# Shaping a nanobody against an intein splicing region

The target is the intein N-terminal splicing region from Chryseobacterium.

Target sequence: MRRTLPLLALLFFISLSTQVFGQSLVIETLDSYNKMGMTEFQNEVKKMNFKLSDKTQSADFVLNEYEHPTYKFKLSKFEYIKDKSQNRIEFEFNNLHDYKKYMEALQRGGYKETEKGKTITKEPYVDYYKGKQHIRMVLPKENQSAPYSILVFK

Starting nanobody, numbered sequentially along the chain: QVQLVESGGGLVQAGGSLRLSCTASGRIFGIRTMAWFRQAPGKEREFLATVYWRSGSTYYMDSVKGRFTISRDKGKNTVYLQMDSLKPEDTAVYYCTALRSAEPDNAYWGQGTQVTVSS

Predicted complex (target, then binder):
């Protein structure tokens, strides 16, 4: 006998997926993560079901990386010991819809494009500035549909 | 600190094969991608192939696509480059790198291994 639970579970997954990503990680939220310590950052991302996936502490920097177990999105906080200008939040995601939402937010937020280029592994990127606030959008390589990354510098 | 060590280079006849290995000599956290580059005498360093560490998804430059295969073994902290149908123009020092970010400011680089393909 089949149960009706599968249909309700499907609807629940769709709703949860939309809420977790589309509302929670806007640019202002990512920027706020730069301003908190690693413990507070952990507490905030655990509310969205991100799990600690990697941790590095060296003489030069601290890196805490979180991964969403369902969507495989990565959320990383870098803190450098000496050169604080390298401090940043990196969010790696996998869909065009969210990329377009970030692009609309950058335009509406008054960010100006300052540079285009490619990473050393040929990912296209575009830099945006608003005053001292620096954001880099990293796009998938040619003929790939993912991943995307947004780097929000402190 | 982490150190990357390449091995498997050497002299090979055109049409031959070599398998390069690159192993981290410590525990690496936060690897986003590992990649292979090469540099021939008098030329700039050339990107060849990369693997996204977690997913295993790969990407190849056209110059090596179909001839080279990148793979990784997360348990051994090792990335491989299988090089088939080697040509004299593949002669170079081959470097591996481990990237923890889309920014190269925290990349690790190996010292390189020589590959020489004789005609």
């Amino acid at each position: 006998m089949r149960r009706t639970l599968p249909l309700l579970a499907l609807l629940f997954f769709i709703s949860l997926s939309t809420q977790v990503f589309g509302q929670s990680l806007v640019i202002e939220t990512l920027d706020s993560y730069n301003k908190m310590g690693m413990t507070e950052f952990q507490n905030e991302v655990k509310k969205m079901n991100f799990k600690l996936s990697d941790k590095t502490q060296s003489a030069d920097f601290v890196l805490n990386e979180y991964e969403h177990p369902t969507y495989k999105f990565k959320l990383s906080k870098f803190e450098y010991i000496k050169d604080k200008s390298q401090n940043r939040i990196e969010f790696e995601f996998n869909n065009l819809h969210d990329y377009k939402k970030y692009m609309e937010a950058l335009q509406r937020g008054g960010y100006k494009e300052t540079e285009k280029g490619k990473t050393i592994t040929k990912e296209p990127y575009v830099d945006y500035y608003k005053g001292k606030q620096h954001i880099r959008m990293v796009l998938p390589k040619e003929n790939q549909s993912a991943p995307y990354s947004i780097l929000v510098f402190k | 600190q982490v150190q990357l060590v390449e091995s498997g280079g050497g002299l090979v006849q055109a049409g031959g094969s070599l398998r390069l290995s690159c192993t981290a000599s410590g525990r690496i956290f936060g690897i986003r991608t590992m990649a292979w580059f090469r540099q021939a005498p008098g030329k700039e360093r050339e990107f060849l192939a990369t693997v996204y560490w977690r997913s295993g998804s790969t990407y190849y430059m056209d110059s090596v696509k179909g001839r080279f295969t990148i793979s990784r073994d997360k348990g051994k902290n090792t990335v491989y480059l299988q090089m088939d149908s080697l040509k004299p123009e593949d002669t170079a020092v081959y470097y591996c790198t481990a990237l923890r970010s889309a920014e190269p400011d925290n990349a690790y680089w190996g010292q390189g291994t020589q590959v020489t393909v004789s005609s």

All structures here are computed, and the effect of each replacement is inferred from the predicted interface rather than measured.

## Residues in CDR3 and CDR1

What does Ala102Leu do in the binder's CDR3 loop?

Result: The modelled interface deteriorates sharply, and the starting design remains the incumbent. Ala102 rests against the target's Val138, whereas with leucine the nanobody cannot be placed with confidence. Both side chains are hydrophobic, so the likely problem is a lack of room against this target strand.

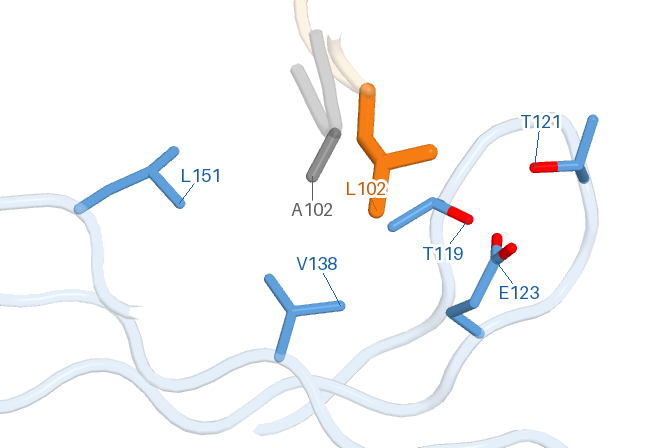
Ala102Leu, with the old side chain in gray, the new one in orange and target residues, including Val138 and Leu151, in blue. Only one of the repeated predictions is pictured each time, with dashes for its possible hydrogen bonds; some don't hold up in repeat predictions, and the text doesn't count them.

How does Gly30Arg, in CDR1, fare?

Result: Computed binding goes down. Gly30 only grazes the target's Asp54 and Glu65. Arginine lies against Ser53, makes a backbone hydrogen bond to Asp54 and forms a salt bridge with Glu67, but it also approaches the target's Lys74. Repulsion between these positive charges may outweigh the new contacts.

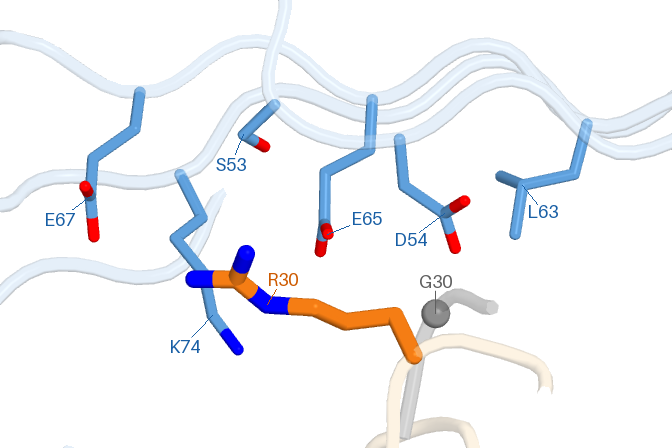
Gly30Arg with target residues Ser53, Asp54, Glu67 and Lys74.

What follows from Leu99Arg in CDR3?

Result: The replacement is predicted to be very damaging. Leu99 sits against Ile120 in a target loop, and the arginine design has no reliable docking position. A charged group is probably a poor partner for this hydrophobic side chain.

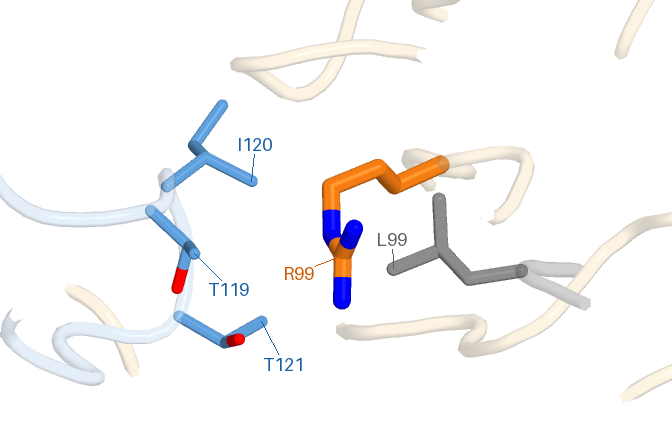
Leu99Arg beside the target's Thr119, Ile120 and Thr121.

## CDR2 and the target's Lys141 loop

What happens with Tyr59Arg in CDR2?

Result: Computed binding drops steeply. Tyr59 lies along the target's Lys141, and with arginine the prediction no longer settles on a trustworthy complex. An aromatic ring can cover the hydrocarbon stem of a lysine, while arginine would presumably repel its charged tip.

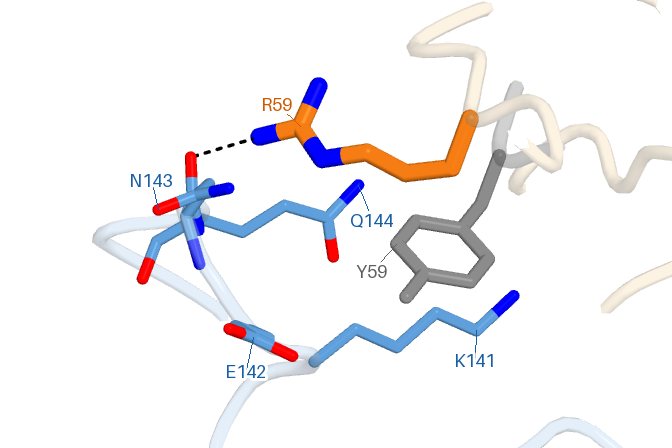
Tyr59Arg beside the target loop from Lys141 to Gln144.

And Tyr59Asn, at the same position?

Result: This design is also predicted to be much worse than the incumbent. Asn59 still touches the target's Lys141, but the binder's Tyr52 trades its hydrogen bond to that lysine for simple packing, and the binder's Asn106 loses contact with the target's Phe61. Since a neutral replacement suffers too, the tyrosine ring itself seems to matter.

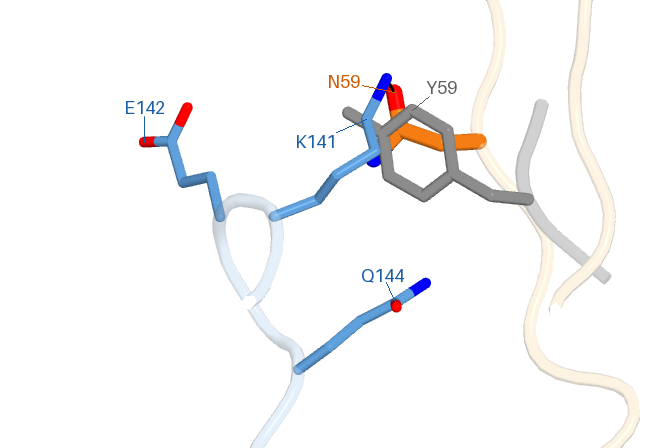
Tyr59Asn with target residues Lys141, Glu142 and Gln144.

How does the interface respond to Thr50Ile, also in CDR2?

Result: The modelled interface deteriorates severely. Thr50 only brushes the target's Thr121 and Lys141, yet isoleucine leaves the binder's placement uncertain. Exchanging a hydroxyl for extra hydrocarbon may suit neither the space nor these polar neighbours.

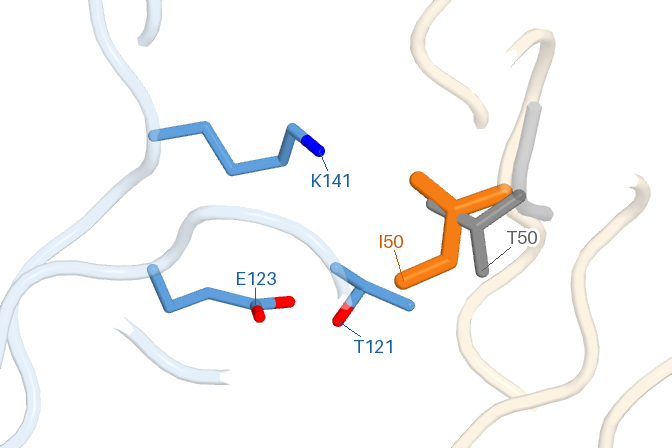
Thr50Ile near the target's Thr121, Glu123 and Lys141.

## The target's charged strands and nearby loops

What is the effect of Asp105Leu in CDR3?

Result: It is predicted to be damaging. Asp105 hydrogen bonds to the target's Tyr80 and forms a salt bridge with Arg88. Leucine can do neither and finds no lasting partner, while the binder's Asn106 comes away from the target's Phe61. The site appears to favor a carboxylate.

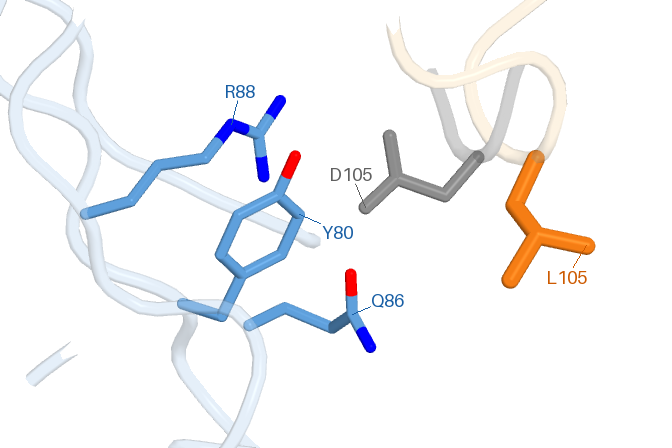
Asp105Leu with target residues Tyr80, Gln86 and Arg88.

What does Arg32Thr do in CDR1?

Result: Computed binding goes down a long way. Arg32 forms salt bridges with the target's Glu92 and Glu123, and the threonine design yields no dependable arrangement of the chains. A short, neutral side chain probably cannot link the acidic strand and loop as arginine does.

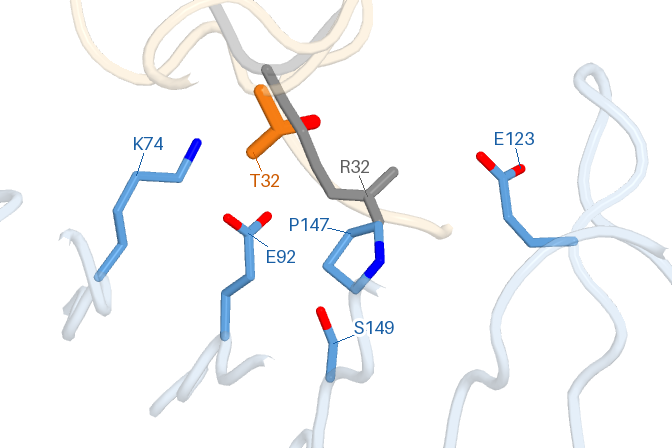
Arg32Thr with the target's Lys74, Glu92 and Glu123.

How does Tyr52Ser, in CDR2, compare with the incumbent?

Result: The modelled interface deteriorates. Tyr52 hydrogen bonds to the target's Glu123 and Lys141 and leans on Pro147, but serine holds none of these contacts. The loss seems to spread: the binder's Arg32 gives up Glu123 and sits near the target's positive Lys74, and the binder's Thr58 loses its backbone hydrogen bond to Gln144. A hydroxyl without the ring's reach appears insufficient.

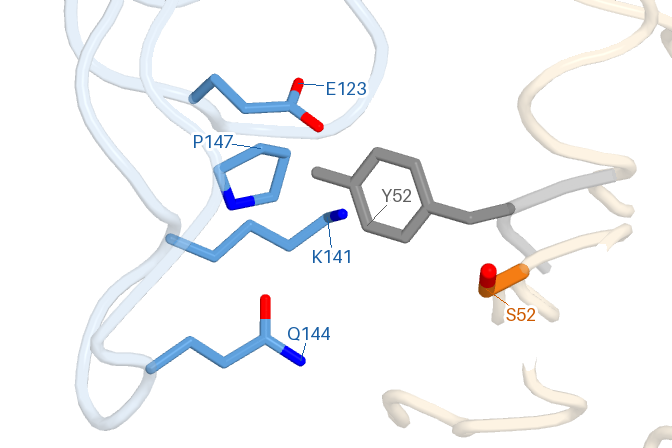
Tyr52Ser among target residues Glu123, Lys141, Gln144 and Pro147.

What about Arg54Tyr, further along CDR2?

Result: Computed binding falls. Arg54 pairs with the target's Glu65 and Glu67, although it also lies close to Lys74. Tyrosine merely rests against the target's Lys72. The lost salt bridges are apparently worth more than any relief from repulsion.

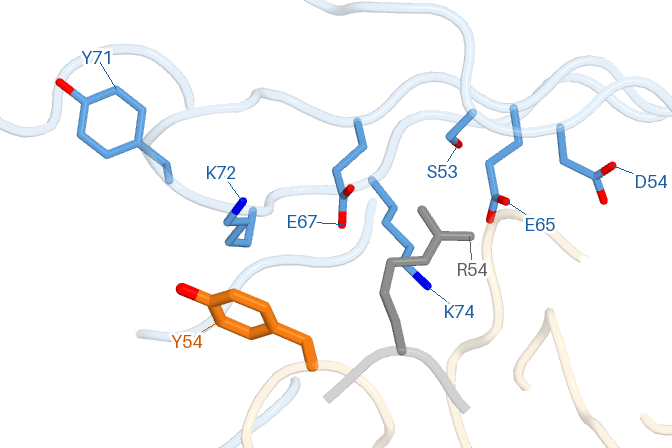
Arg54Tyr with the target's Glu65, Glu67, Lys72 and Lys74.

What comes of Ser101Arg in CDR3?

Result: The change is predicted to be highly damaging. Ser101 hydrogen bonds to the target's Arg88 and Glu90, while the arginine design cannot be docked convincingly. The long, positive side chain may crowd the site or repel Arg88.

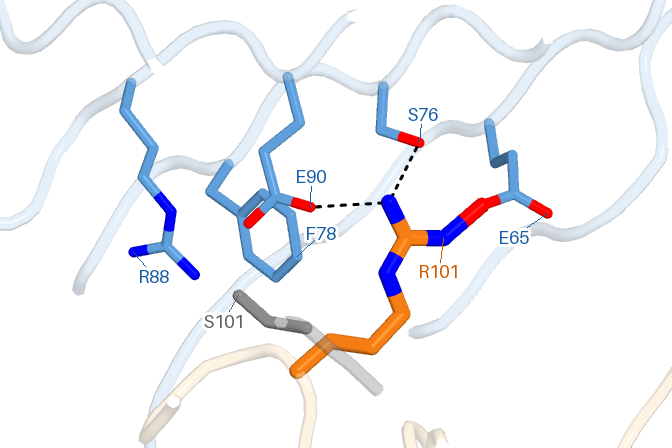
Ser101Arg with target residues Phe78, Arg88 and Glu90.

## Around the target's Thr121

What happens with Thr33Glu in CDR1?

Result: The modelled interface improves, and this design becomes the incumbent. Thr33 has no consistent partner on the target. Glutamate reaches the target's Thr121, both packing against it and hydrogen bonding to it, and forms a salt bridge with Lys141. The binder's Tyr52 also gains packing against that lysine. These gains seem to outweigh having the target's negative Glu123 close by.

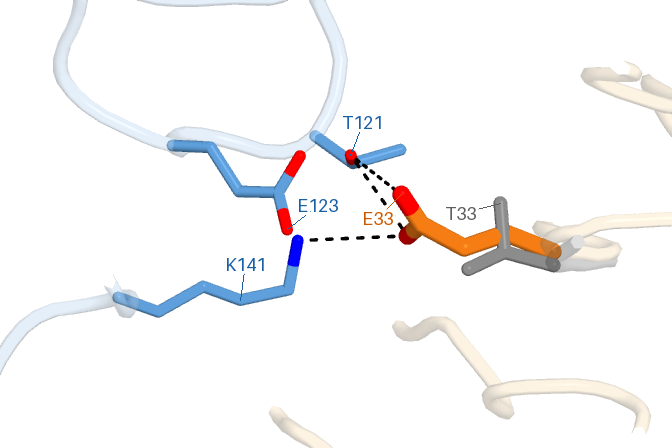
Thr33Glu with the target's Thr121, Glu123 and Lys141.

With Glu33 carried forward, what does Thr50Tyr do in CDR2?

Result: Computed binding drops sharply. In the incumbent, Thr50 fits against the target's Thr121 and Lys141, but with tyrosine no credible complex emerges. Taken with the isoleucine design, this suggests there is little room for anything larger than threonine.

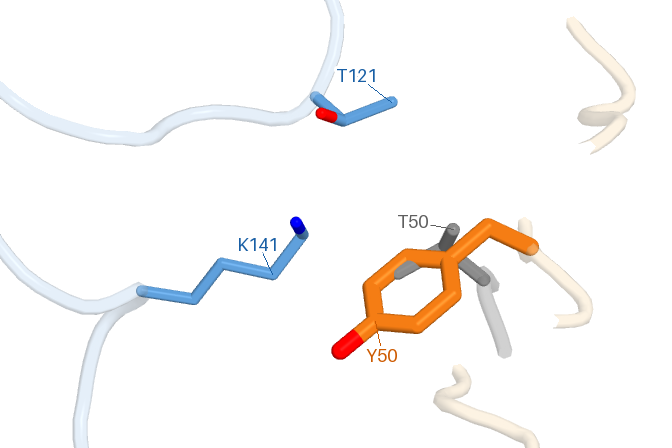
Thr50Tyr beside target residues Thr121 and Lys141.

How does Ala35Phe, at the end of CDR1, fare?

Result: It is predicted to be strongly damaging. Ala35 hardly reaches the target's Thr121. Phenylalanine presses against both Ile120 and Thr121, while the binder's Thr50 loses its contact with Thr121. The ring may disturb how this target loop sits, though the contacts alone do not explain so large a loss.

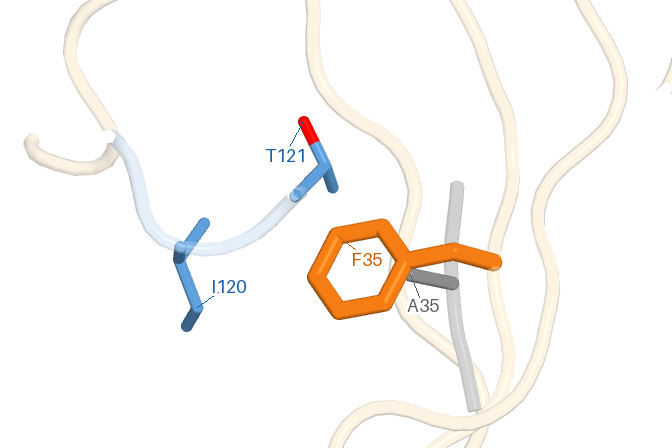
Ala35Phe next to the target's Ile120 and Thr121.

## Hydrogen-bonding positions in CDR3 and CDR2

What is the effect of Ser101Asn in CDR3?

Result: The replacement is predicted to be tolerated, leaving computed binding about level, and the incumbent keeps its serine. Asparagine exchanges hydrogen bonds to the target's Arg88 and Glu90 for bonds to Glu65 and Ser76, and nestles against Phe78 and Glu90. Elsewhere, the binder's Gly30, Arg32 and Arg54 gain contacts, while Thr50 loses the target's Thr121. The gains and losses seem to cancel.

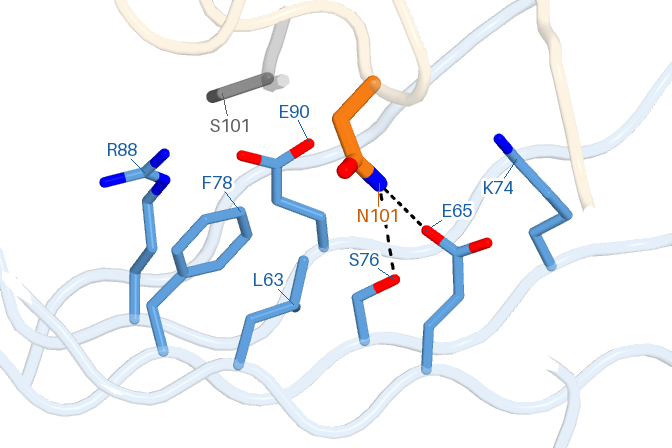
Ser101Asn with target residues Glu65, Ser76, Phe78, Arg88 and Glu90.

What follows from Tyr52Gly in CDR2?

Result: The modelled interface deteriorates greatly. Glycine keeps none of the tyrosine's contacts with the target's Glu123, Lys141 and Pro147. The binder's Arg32 now lies near the like-charged Lys141, and Thr50 parts from the target's Thr121. As with serine, a small residue appears unable to hold these target loops in place.

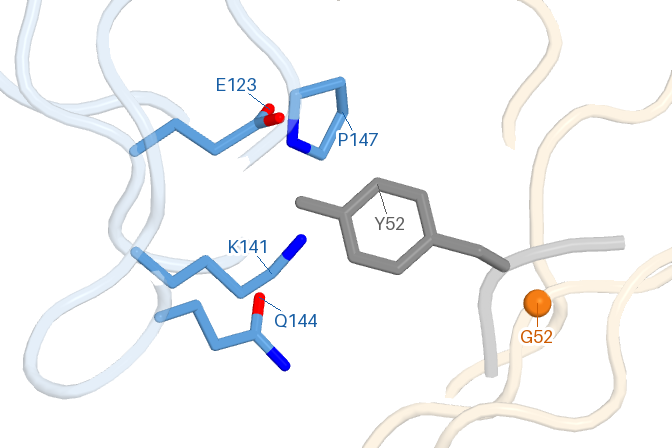
Tyr52Gly with the target's Glu123, Lys141, Gln144 and Pro147.

## CDR1 and the target's Ser53 strand

What does Gly30Thr do in CDR1?

Result: It is predicted to be advantageous, and the design takes over as the incumbent. Before the change, Gly30 makes a backbone hydrogen bond to the target's Asp54, whereas threonine bonds to the backbone of Ser53. The binder's Arg27 gains a hydrogen bond to the target backbone at Lys55, and Arg54 does the same at Lys72 while also packing against it. The binder's Phe29 loses its contact with Asp54. A compact, neutral side chain may help seat the loop without the repulsion suspected for arginine here.

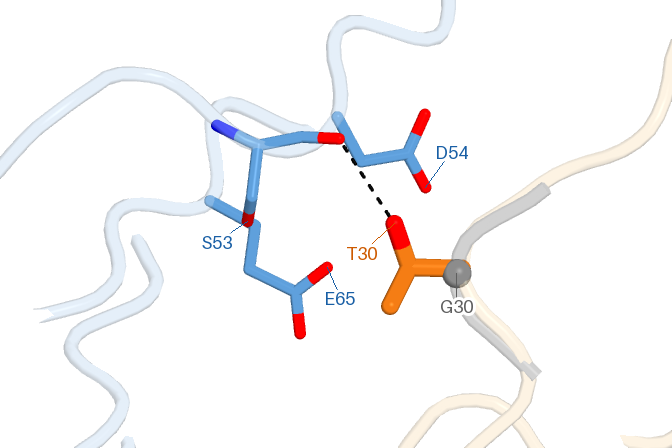
Gly30Thr, with the old binder laid onto the new pose, beside target residues Ser53, Asp54 and Glu65.

With Thr30 and Glu33 in place, how does Ile28Val in CDR1 fare?

Result: Computed binding is essentially unchanged, so the incumbent stays. Neither isoleucine nor valine keeps a steady hold on the target, which probably explains why trimming the side chain matters so little.

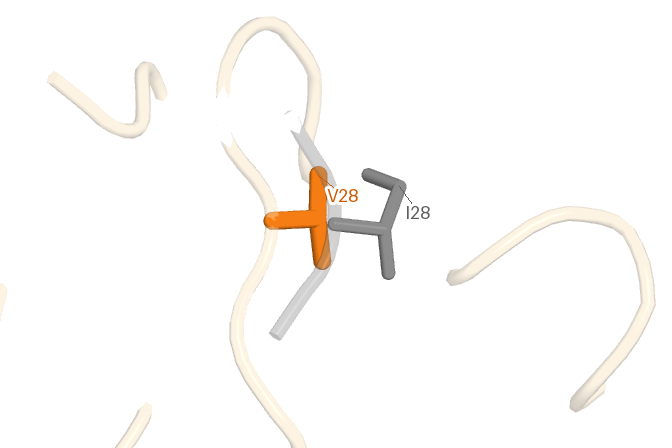
Ile28Val, with no target residue close enough to be drawn.

## The interface as a whole

The best design is Gly30Thr/Thr33Glu. Its interface is predicted with confidence, and its computed binding is far better than that of the starting nanobody.

Final sequence: QVQLVESGGGLVQAGGSLRLSCTASGRIFTIREMAWFRQAPGKEREFLATVYWRSGSTYYMDSVKGRFTISRDKGKNTVYLQMDSLKPEDTAVYYCTALRSAEPDNAYWGQGTQVTVSS

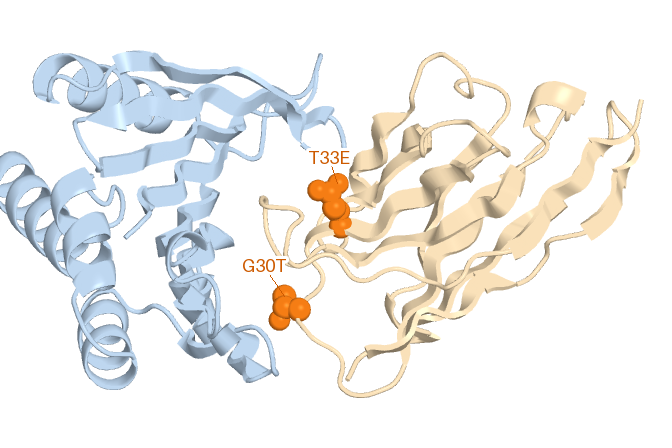
The final complex, with the target in pale blue, the binder in pale orange and the Gly30Thr/Thr33Glu side chains as orange spheres.

The predictions favor a binder that matches this target's mixed charges locally. That means arginine at binder position 32 for the target's Glu92 and Glu123, arginine at 54 for Glu67, glutamate at 33 for Lys141 and aspartate at 105 for Arg88 and Tyr80. They also favor tyrosines at 52 and 59 around the target's Lys141, and compact, neutral hydrogen-bonding residues at 30 (threonine) and 101 (serine or asparagine).

In the modelled complex, the binder's Phe37, Phe47, Met61, Pro104 and Trp109 cover the target loop from Ile120 to Lys122, and its Glu103 pairs with the target's Arg136, although no design tests these positions. Leucine is much preferred to arginine at 99, even though its contact with Ile120 does not persist in the final complex.

The predictions argue against extra bulk at binder positions 35, 50 and 102, against shrinking the tyrosines at 52 and 59, and against arginine at 30, 59, 99 or 101. The gains they do favor come from CDR1 positions with little prior contact, where a polar side chain can reach a complementary partner on the target.